The surface this binder covers is a patch of β-strands and the loops next to them, with helices along its rim. It belongs to a pyridine nucleotide-disulphide oxidoreductase dimerisation domain-containing protein from Actinomycetota, and the sequence here may be just one domain of that protein.

Target sequence: MRSARATLSHVELLSNGARVVADNIAGNDRTARYEGIPRVVFSDPEVGAVGLTSEQAQQQGLPCTRAEVDLSEAIVRPWTYEKEPRGHLGVLADADRKVLVGAWAVGPQASEWIHSAAVAVREQIPVSRLLEQVAQFPTYNEGWLKAYQQLQM

Starting binder, a 65-residue minibinder: MKKVKSVEVREESNGVKVWDIELEDGRKMTAIGPDEDQLKELLELLSKLGEEIDLEELKELARQQ

A model of the two together, with the target as the first chain:
Amino acid sequence: MRSARATLSHVELLSNGARVVADNIAGNDRTARYEGIPRVVFSDPEVGAVGLTSEQAQQQGLPCTRAEVDLSEAIVRPWTYEKEPRGHLGVLADADRKVLVGAWAVGPQASEWIHSAAVAVREQIPVSRLLEQVAQFPTYNEGWLKAYQQLQM
Amino acid sequence: MKKVKSVEVREESNGVKVWDIELEDGRKMTAIGPDEDQLKELLELLSKLGEEIDLEELKELARQQ
């Protein structure tokens, strides 16, 4: 069976817009776009991830650093959203290139707030630029800024 | 710890894999986008905030599709 290998990348197959963009910039950007492909479990709580795991980054020899955040302790939104507040996210960065290579999220509607990390990974946005972002308050997206602030680079 | 009762996989016409997972306690969940190894990764992450899931049989159950 060769179904996934015989077709284009997940990004190209998941969205007509992603397909068009990939065709227009095929070549140099294709690898980065594939590493930015999100994956989700629609469970309670939801889980989302994008890019490399720590194990995959280590197998590739990348000089990575990571940060993890307990959202119920770090930000406000869980306390305004649920009776029993919860949330977790983390990021993995290439310490030499200063960009994210992976991210993960667990919590209510994590399928929605993983999107900002997916863009950051896909577009190779420097962590210095990510630190300049202002998340809406109070939202789960505020947690990403907390994680970026904890990265050791 | 809750065991996985069944796993079904299908590939949509756009190549995206969709997994339908049922736990032995009757809970159901859908995963969109992962391959088999990534599915295990995601389900392990779920344990950070939720009930731990025993993933020992995941690959065998997926292979039975």

All structures and binding effects below come from computed models of the complex, not from experiments.

In the starting model, the binder's third strand pairs with target V40 and F42 through backbone hydrogen bonds. Its first helix lies across target V41, P45 and V47, with charged side chains reaching target R39 and E68. Mutations always refer to the binder, and each round is compared with the template, meaning the best design so far.

Round 1 tries K48D, which is predicted to destabilize the complex severely. Binder K48, on the helix, forms a salt bridge with target E68 and rests against H88. The variant has no reliable docked model, but a short acid facing a glutamate plausibly turns attraction into repulsion.

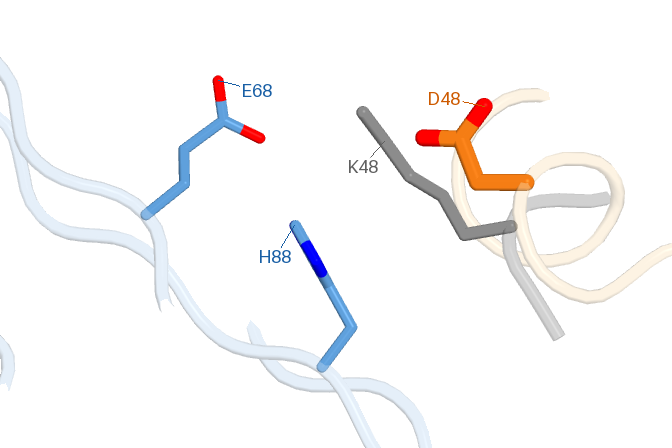
K48D near target E68 and H88, with the old side chain in gray, the new one in orange and target residues in blue. Each close-up shows one of several predicted models, with close polar atoms joined by dashes; a bond that most other predictions lack is treated as absent in the text.

In round 2, L46I is predicted to destabilize the complex. Leucine at this helix position touches target P45 and V47, while isoleucine keeps only V47. Both are equally greasy, so shape is the likely issue: isoleucine branches nearer the backbone and fills the space differently.

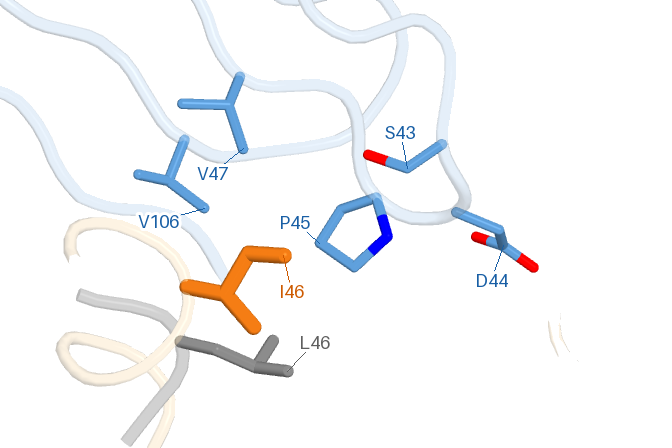
L46I with target S43, D44, P45, V47 and V106.

Round 3 combines N14F+L42F, and the prediction is a much less stable complex. Binder N14, in a loop, only grazes target L13 and L14, whereas binder L42 nestles among target R39, V40, V41, V47, G48 and A49. A ring may be too large for that spot, but with two mutations and no dependable pose, neither can be singled out.

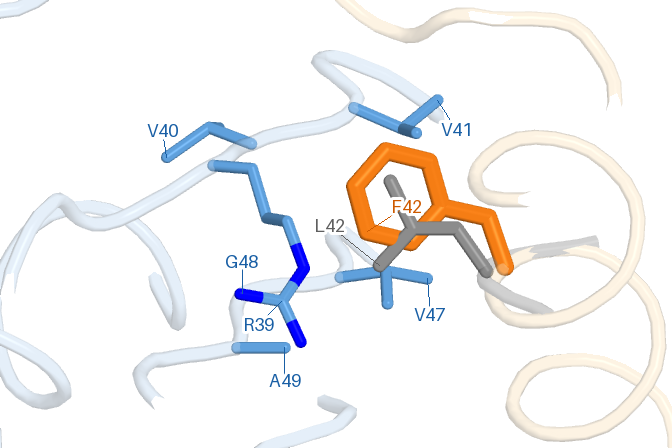
L42F among target R39, V40, V41, V47, G48 and A49.

Q38W, in round 4, is predicted to destabilize the complex greatly. The original glutamine lies on the helix against target R39. Tryptophan can stack on arginine, yet no convincing pose emerges here, perhaps because the indole does not fit.

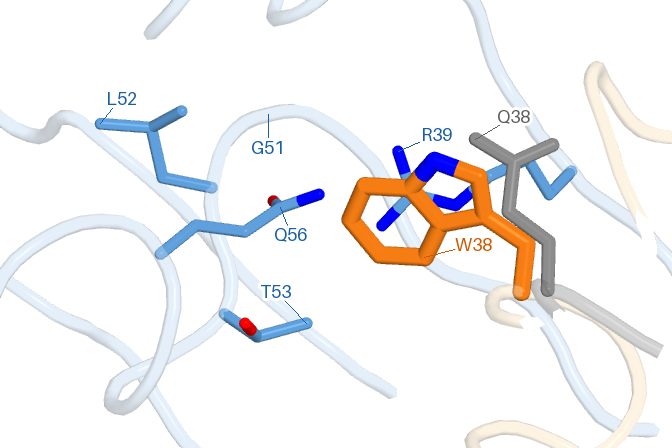
Q38W with target R39, G51, L52, T53 and Q56.

For I32V+E41K in round 5, the models predict heavy destabilization. Binder I32 hydrogen-bonds to the backbone of target V40 and leans on F42, while binder E41 forms a salt bridge with target R39 and touches T53. The variant cannot be placed with confidence. A lysine facing arginine is the obvious suspect, though the smaller valine could contribute too.

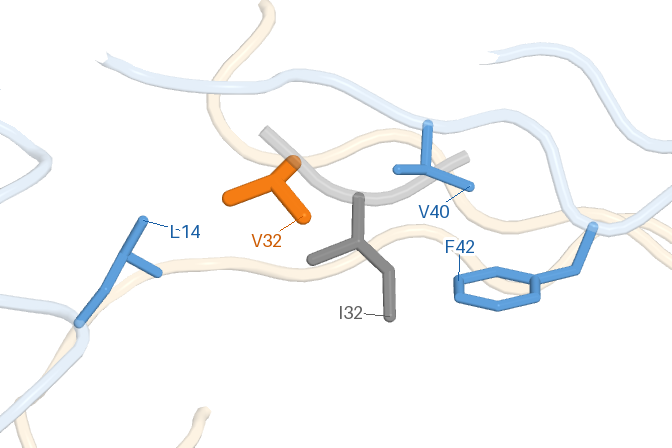
I32V, overlaid on the earlier design's pose, with target L14, V40 and F42.

Round 6 brings L43F, and predicted stability is essentially unchanged. Either side chain contacts target V41 from the helix, so there seems to be room for a ring but no reward for it. The template keeps leucine.

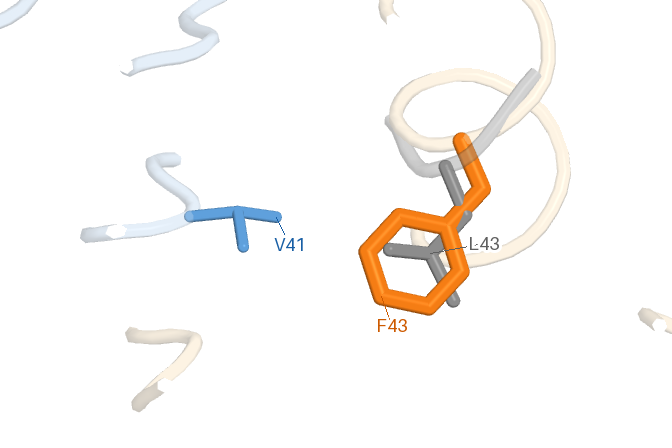
L43F beside target V41.

Round 7 pairs V16I+L42H, which is predicted to destabilize the complex sharply. Binder V16, on the second strand, normally touches target L14. Histidine brings a polar ring into the largely nonpolar seat of binder L42, a plausible problem, although no trustworthy pose is found and V16I is not tested alone.

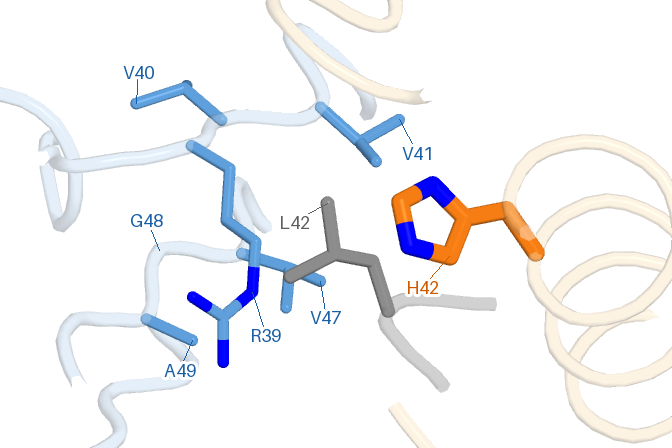
L42H, overlaid on the earlier design's pose, with target R39, V40, V41, V47, G48 and A49.

N14E+K48I, in round 8, is predicted to neither stabilize nor destabilize the complex appreciably. Binder position 14 loses its faint touch on the target, and I48 retains target H88 while giving up the bridge to E68. In this background the bridge appears dispensable. Neither mutation is kept.

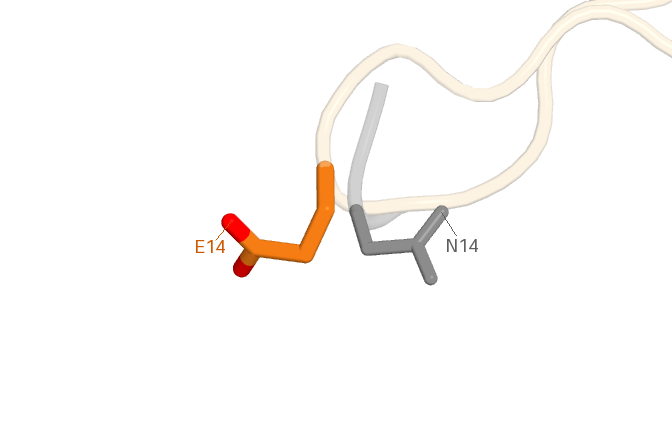
N14E, with the old binder overlaid on the new pose and no target residue near enough to draw.

Round 9 tests E51M, which is predicted to stabilize the complex. The glutamate in this binder loop has no consistent contact, and methionine just brushes target D44 and P45. Removing a negative charge near D44 may matter more than such light packing. Binder K48 also now sits near the like-charged target R66. E51M goes into the template.

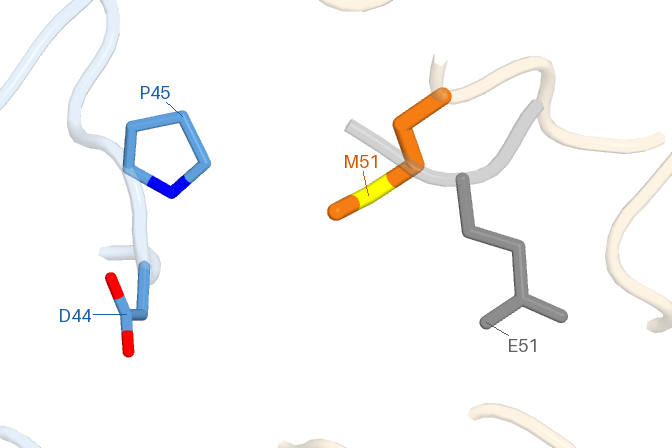
E51M next to target D44 and P45.

With M29L in round 10, predicted stability falls steeply. Methionine on the binder's third strand spans target V41 and S43, but leucine reaches only S43. The long, flexible chain seems to be what gets it to the valine.

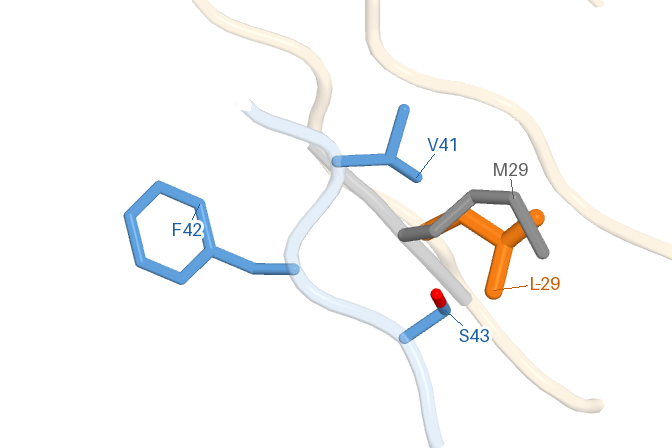
M29L, with the old binder overlaid on the new pose, near target V41, F42 and S43.

Round 11 tries M29V, and it too is predicted to destabilize the complex strongly. Again target S43 is retained and V41 is lost, and a new contact between binder M51 and target S43 does not compensate. Two branched replacements losing the same contact suggest that hydrophobicity without reach is not enough.

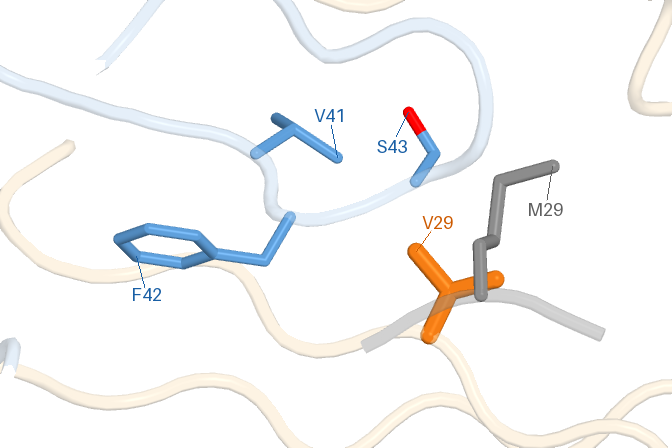
M29V with target V41, F42 and S43.

In round 12, N14E+T30I leaves predicted stability about where it was. Binder E14 skims target A22, and I30 adds a contact with target L8 while preserving the main-chain hydrogen bond to F42. That bond needs no particular side chain, which may explain the tolerance. The template stays as it is.

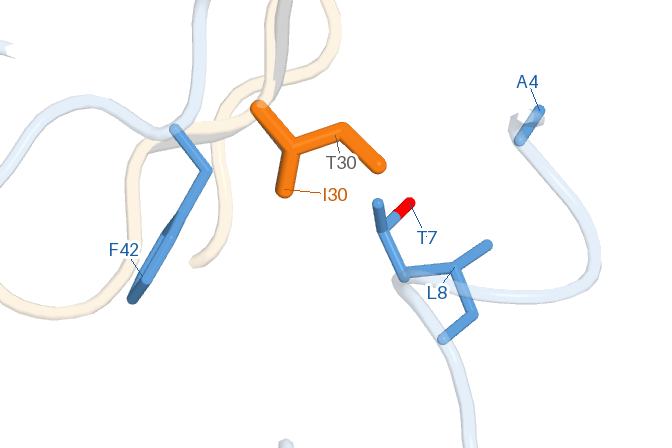
T30I, with the old binder overlaid on the new pose, near target A4, T7, L8 and F42.

M51I, in round 13, makes no real difference to the predicted stability of the complex. Isoleucine settles against target P45, where methionine lightly touches D44 and P45. This fits the idea that shedding the acid counts for more than the exact nonpolar shape. Methionine stays.

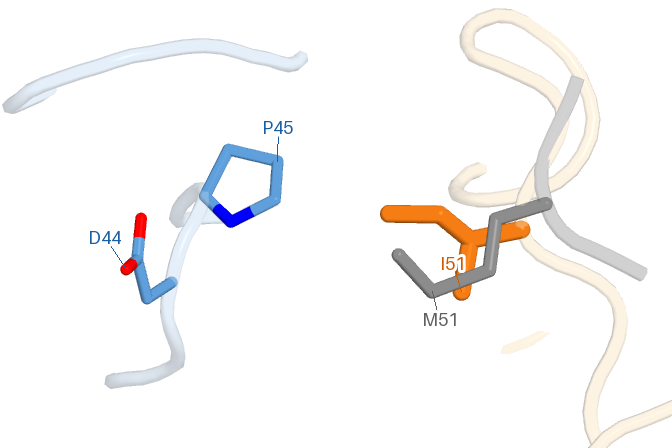
M51I beside target D44 and P45.

Round 14 makes Q38N, and a large destabilization is predicted. Asparagine keeps the amide but is one methylene shorter than the glutamine that lies on target R39, and no reliable pose results. Since both a larger and a smaller residue fare badly, glutamine's length and shape probably suit this spot.

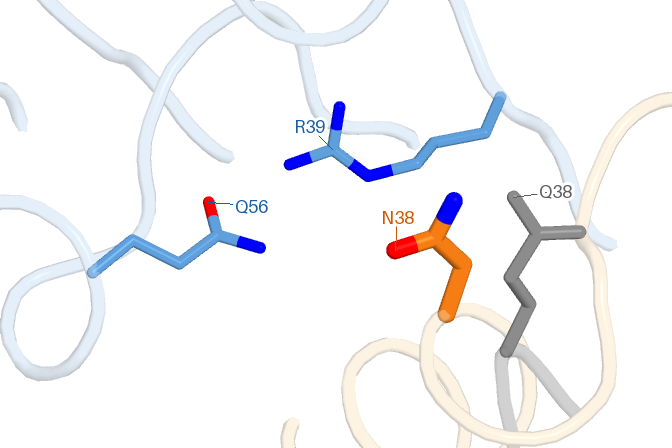
Q38N with target R39 and Q56.

Round 15 returns to N14E+K48I, now on the template carrying M51, and the pair is predicted to destabilize the complex badly. Binder position 14 has no regular contact before or after. I48 keeps target H88 and loses both the E68 bridge and the unfavorable approach to R66. These contacts do not explain the difference from round 8, so take it as a warning that a neutral result may not transfer between templates.

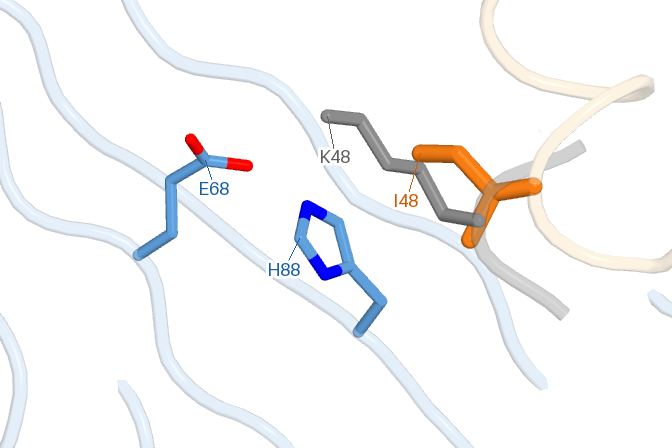
K48I near target E68 and H88.

A strongly destabilized complex is the prediction for E41Q in round 16. Glutamine still touches target T53, but the salt bridge to R39 becomes a neutral hydrogen bond, and the binder shifts. Binder L42 loses target G48 and A49, binder L43 loses target V41, and binder L45 picks up target V106. The charge appears to help hold the whole helix in position.

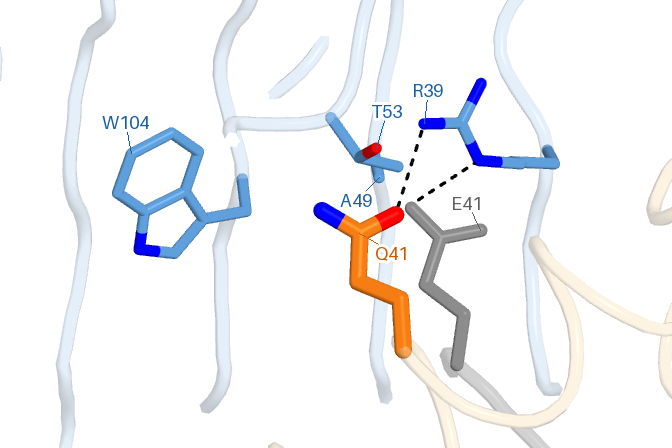
E41Q with target R39, A49, T53 and W104.

Round 17 introduces G33V+P34R, which is predicted to stabilize the complex. Binder V33, on the third strand, grazes target R39 where glycine had no lasting contact. In the following loop, R34 brushes target I37 where proline brushed V40. Binder I32 gains packing on target V40, while binder L42 loses target A49, binder L43 loses target V41, and binder K48 is no longer near target R66. A better-seated strand could be the reason, but the credit cannot be divided. Both mutations join the template.

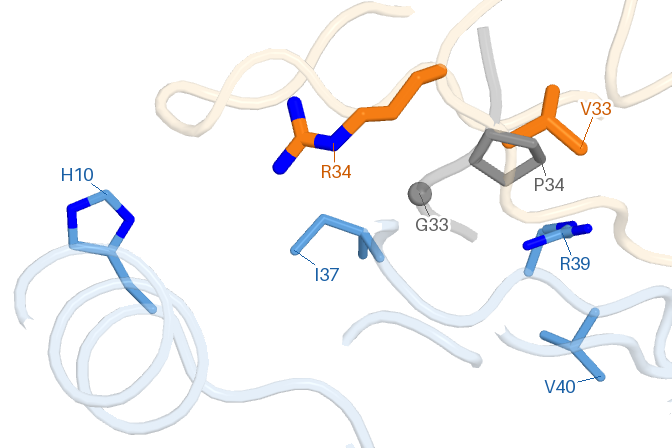
G33V+P34R with target H10, I37, R39 and V40.

In round 18, E41A is predicted to destabilize the complex by a wide margin. Alanine can neither form the salt bridge with target R39 nor be expected to reach T53, and the model finds no dependable pose. Together with E41Q, this points to the carboxylate itself.

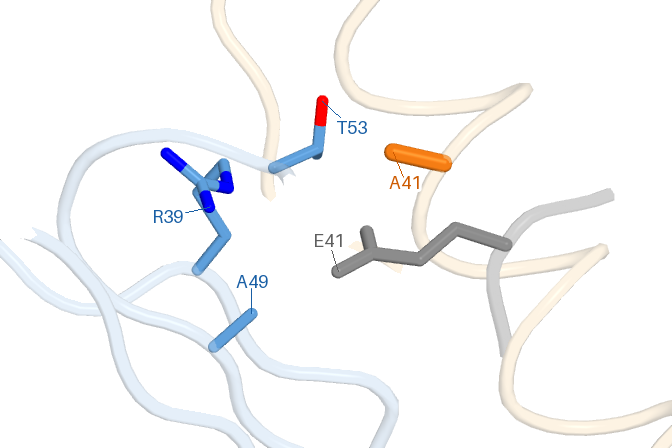
E41A near target R39, A49 and T53.

L49E, in round 19, is predicted to stabilize the complex. Leucine on the helix contacts target P45, R86 and V106. Glutamate lets go of R86 but keeps P45 and V106, packs against G87 and H88, and hydrogen-bonds to both H88 and the G87 backbone. Binder E41 also gains packing on target R39. The glutamate's methylenes seem to preserve the nonpolar contact while its tip finds partners that leucine cannot use. L49E is kept.

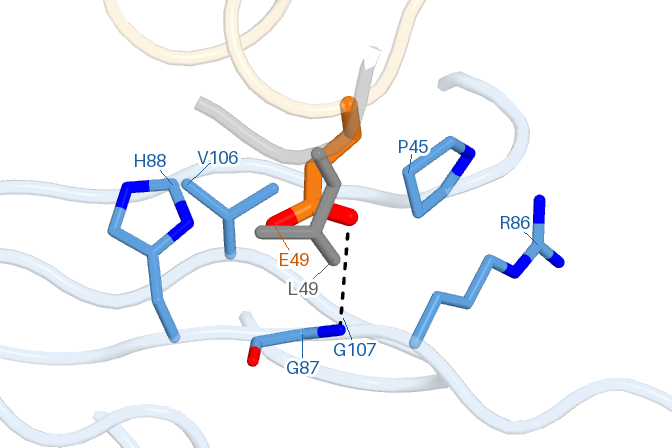
L49E with target P45, R86, G87, H88, V106 and G107.

The best design overall is therefore G33V+P34R+L49E+E51M. It is predicted to form a much more stable complex than the starting binder, and its interface is modelled with confidence.

Final binder: MKKVKSVEVREESNGVKVWDIELEDGRKMTAIVRDEDQLKELLELLSKEGMEIDLEELKELARQQ

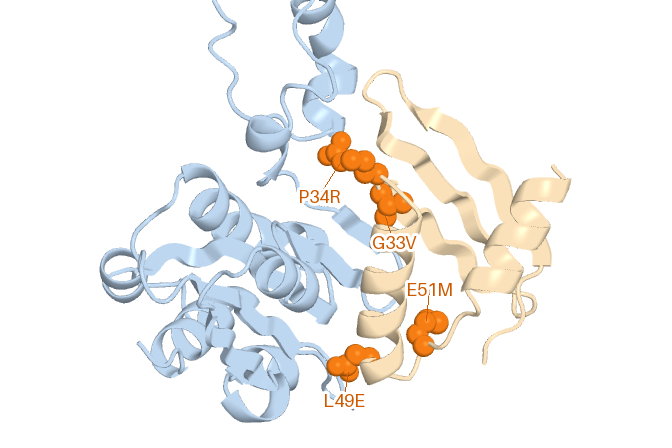
The whole final complex, with the target in pale blue, the binder in pale orange and side chains that differ from the start as orange spheres.

For this target, the predictions favor a strand paired with target V40 and F42 through binder positions 30 and 32, next to a closely fitted nonpolar core. That core uses binder M29 and A31 on target V41, binder L42 around target V41 and V47, binder L45 on target V47 and W104, and binder L46 on target P45 and V47. Keep methionine at binder 29 and leucine at 46, since even similar branched residues lose contacts. Be wary of rings at binder 42, though they were tested only alongside other mutations.

Around the core, the models favor specific polar partners: binder Q38 and a negatively charged E41 at target R39, and binder E49 at target G87 and H88. Lysine is the safest choice at binder 48, facing target E68. Avoid aspartate there, and avoid resizing binder 38 or neutralizing binder 41. Binder 51, near target D44 and P45, is predicted to do better with a nonpolar residue than with glutamate, and binder V33 and R34 are supported as a pair. Binder positions 30 and 43 look more forgiving, but larger hydrophobic residues there bring no predicted gain.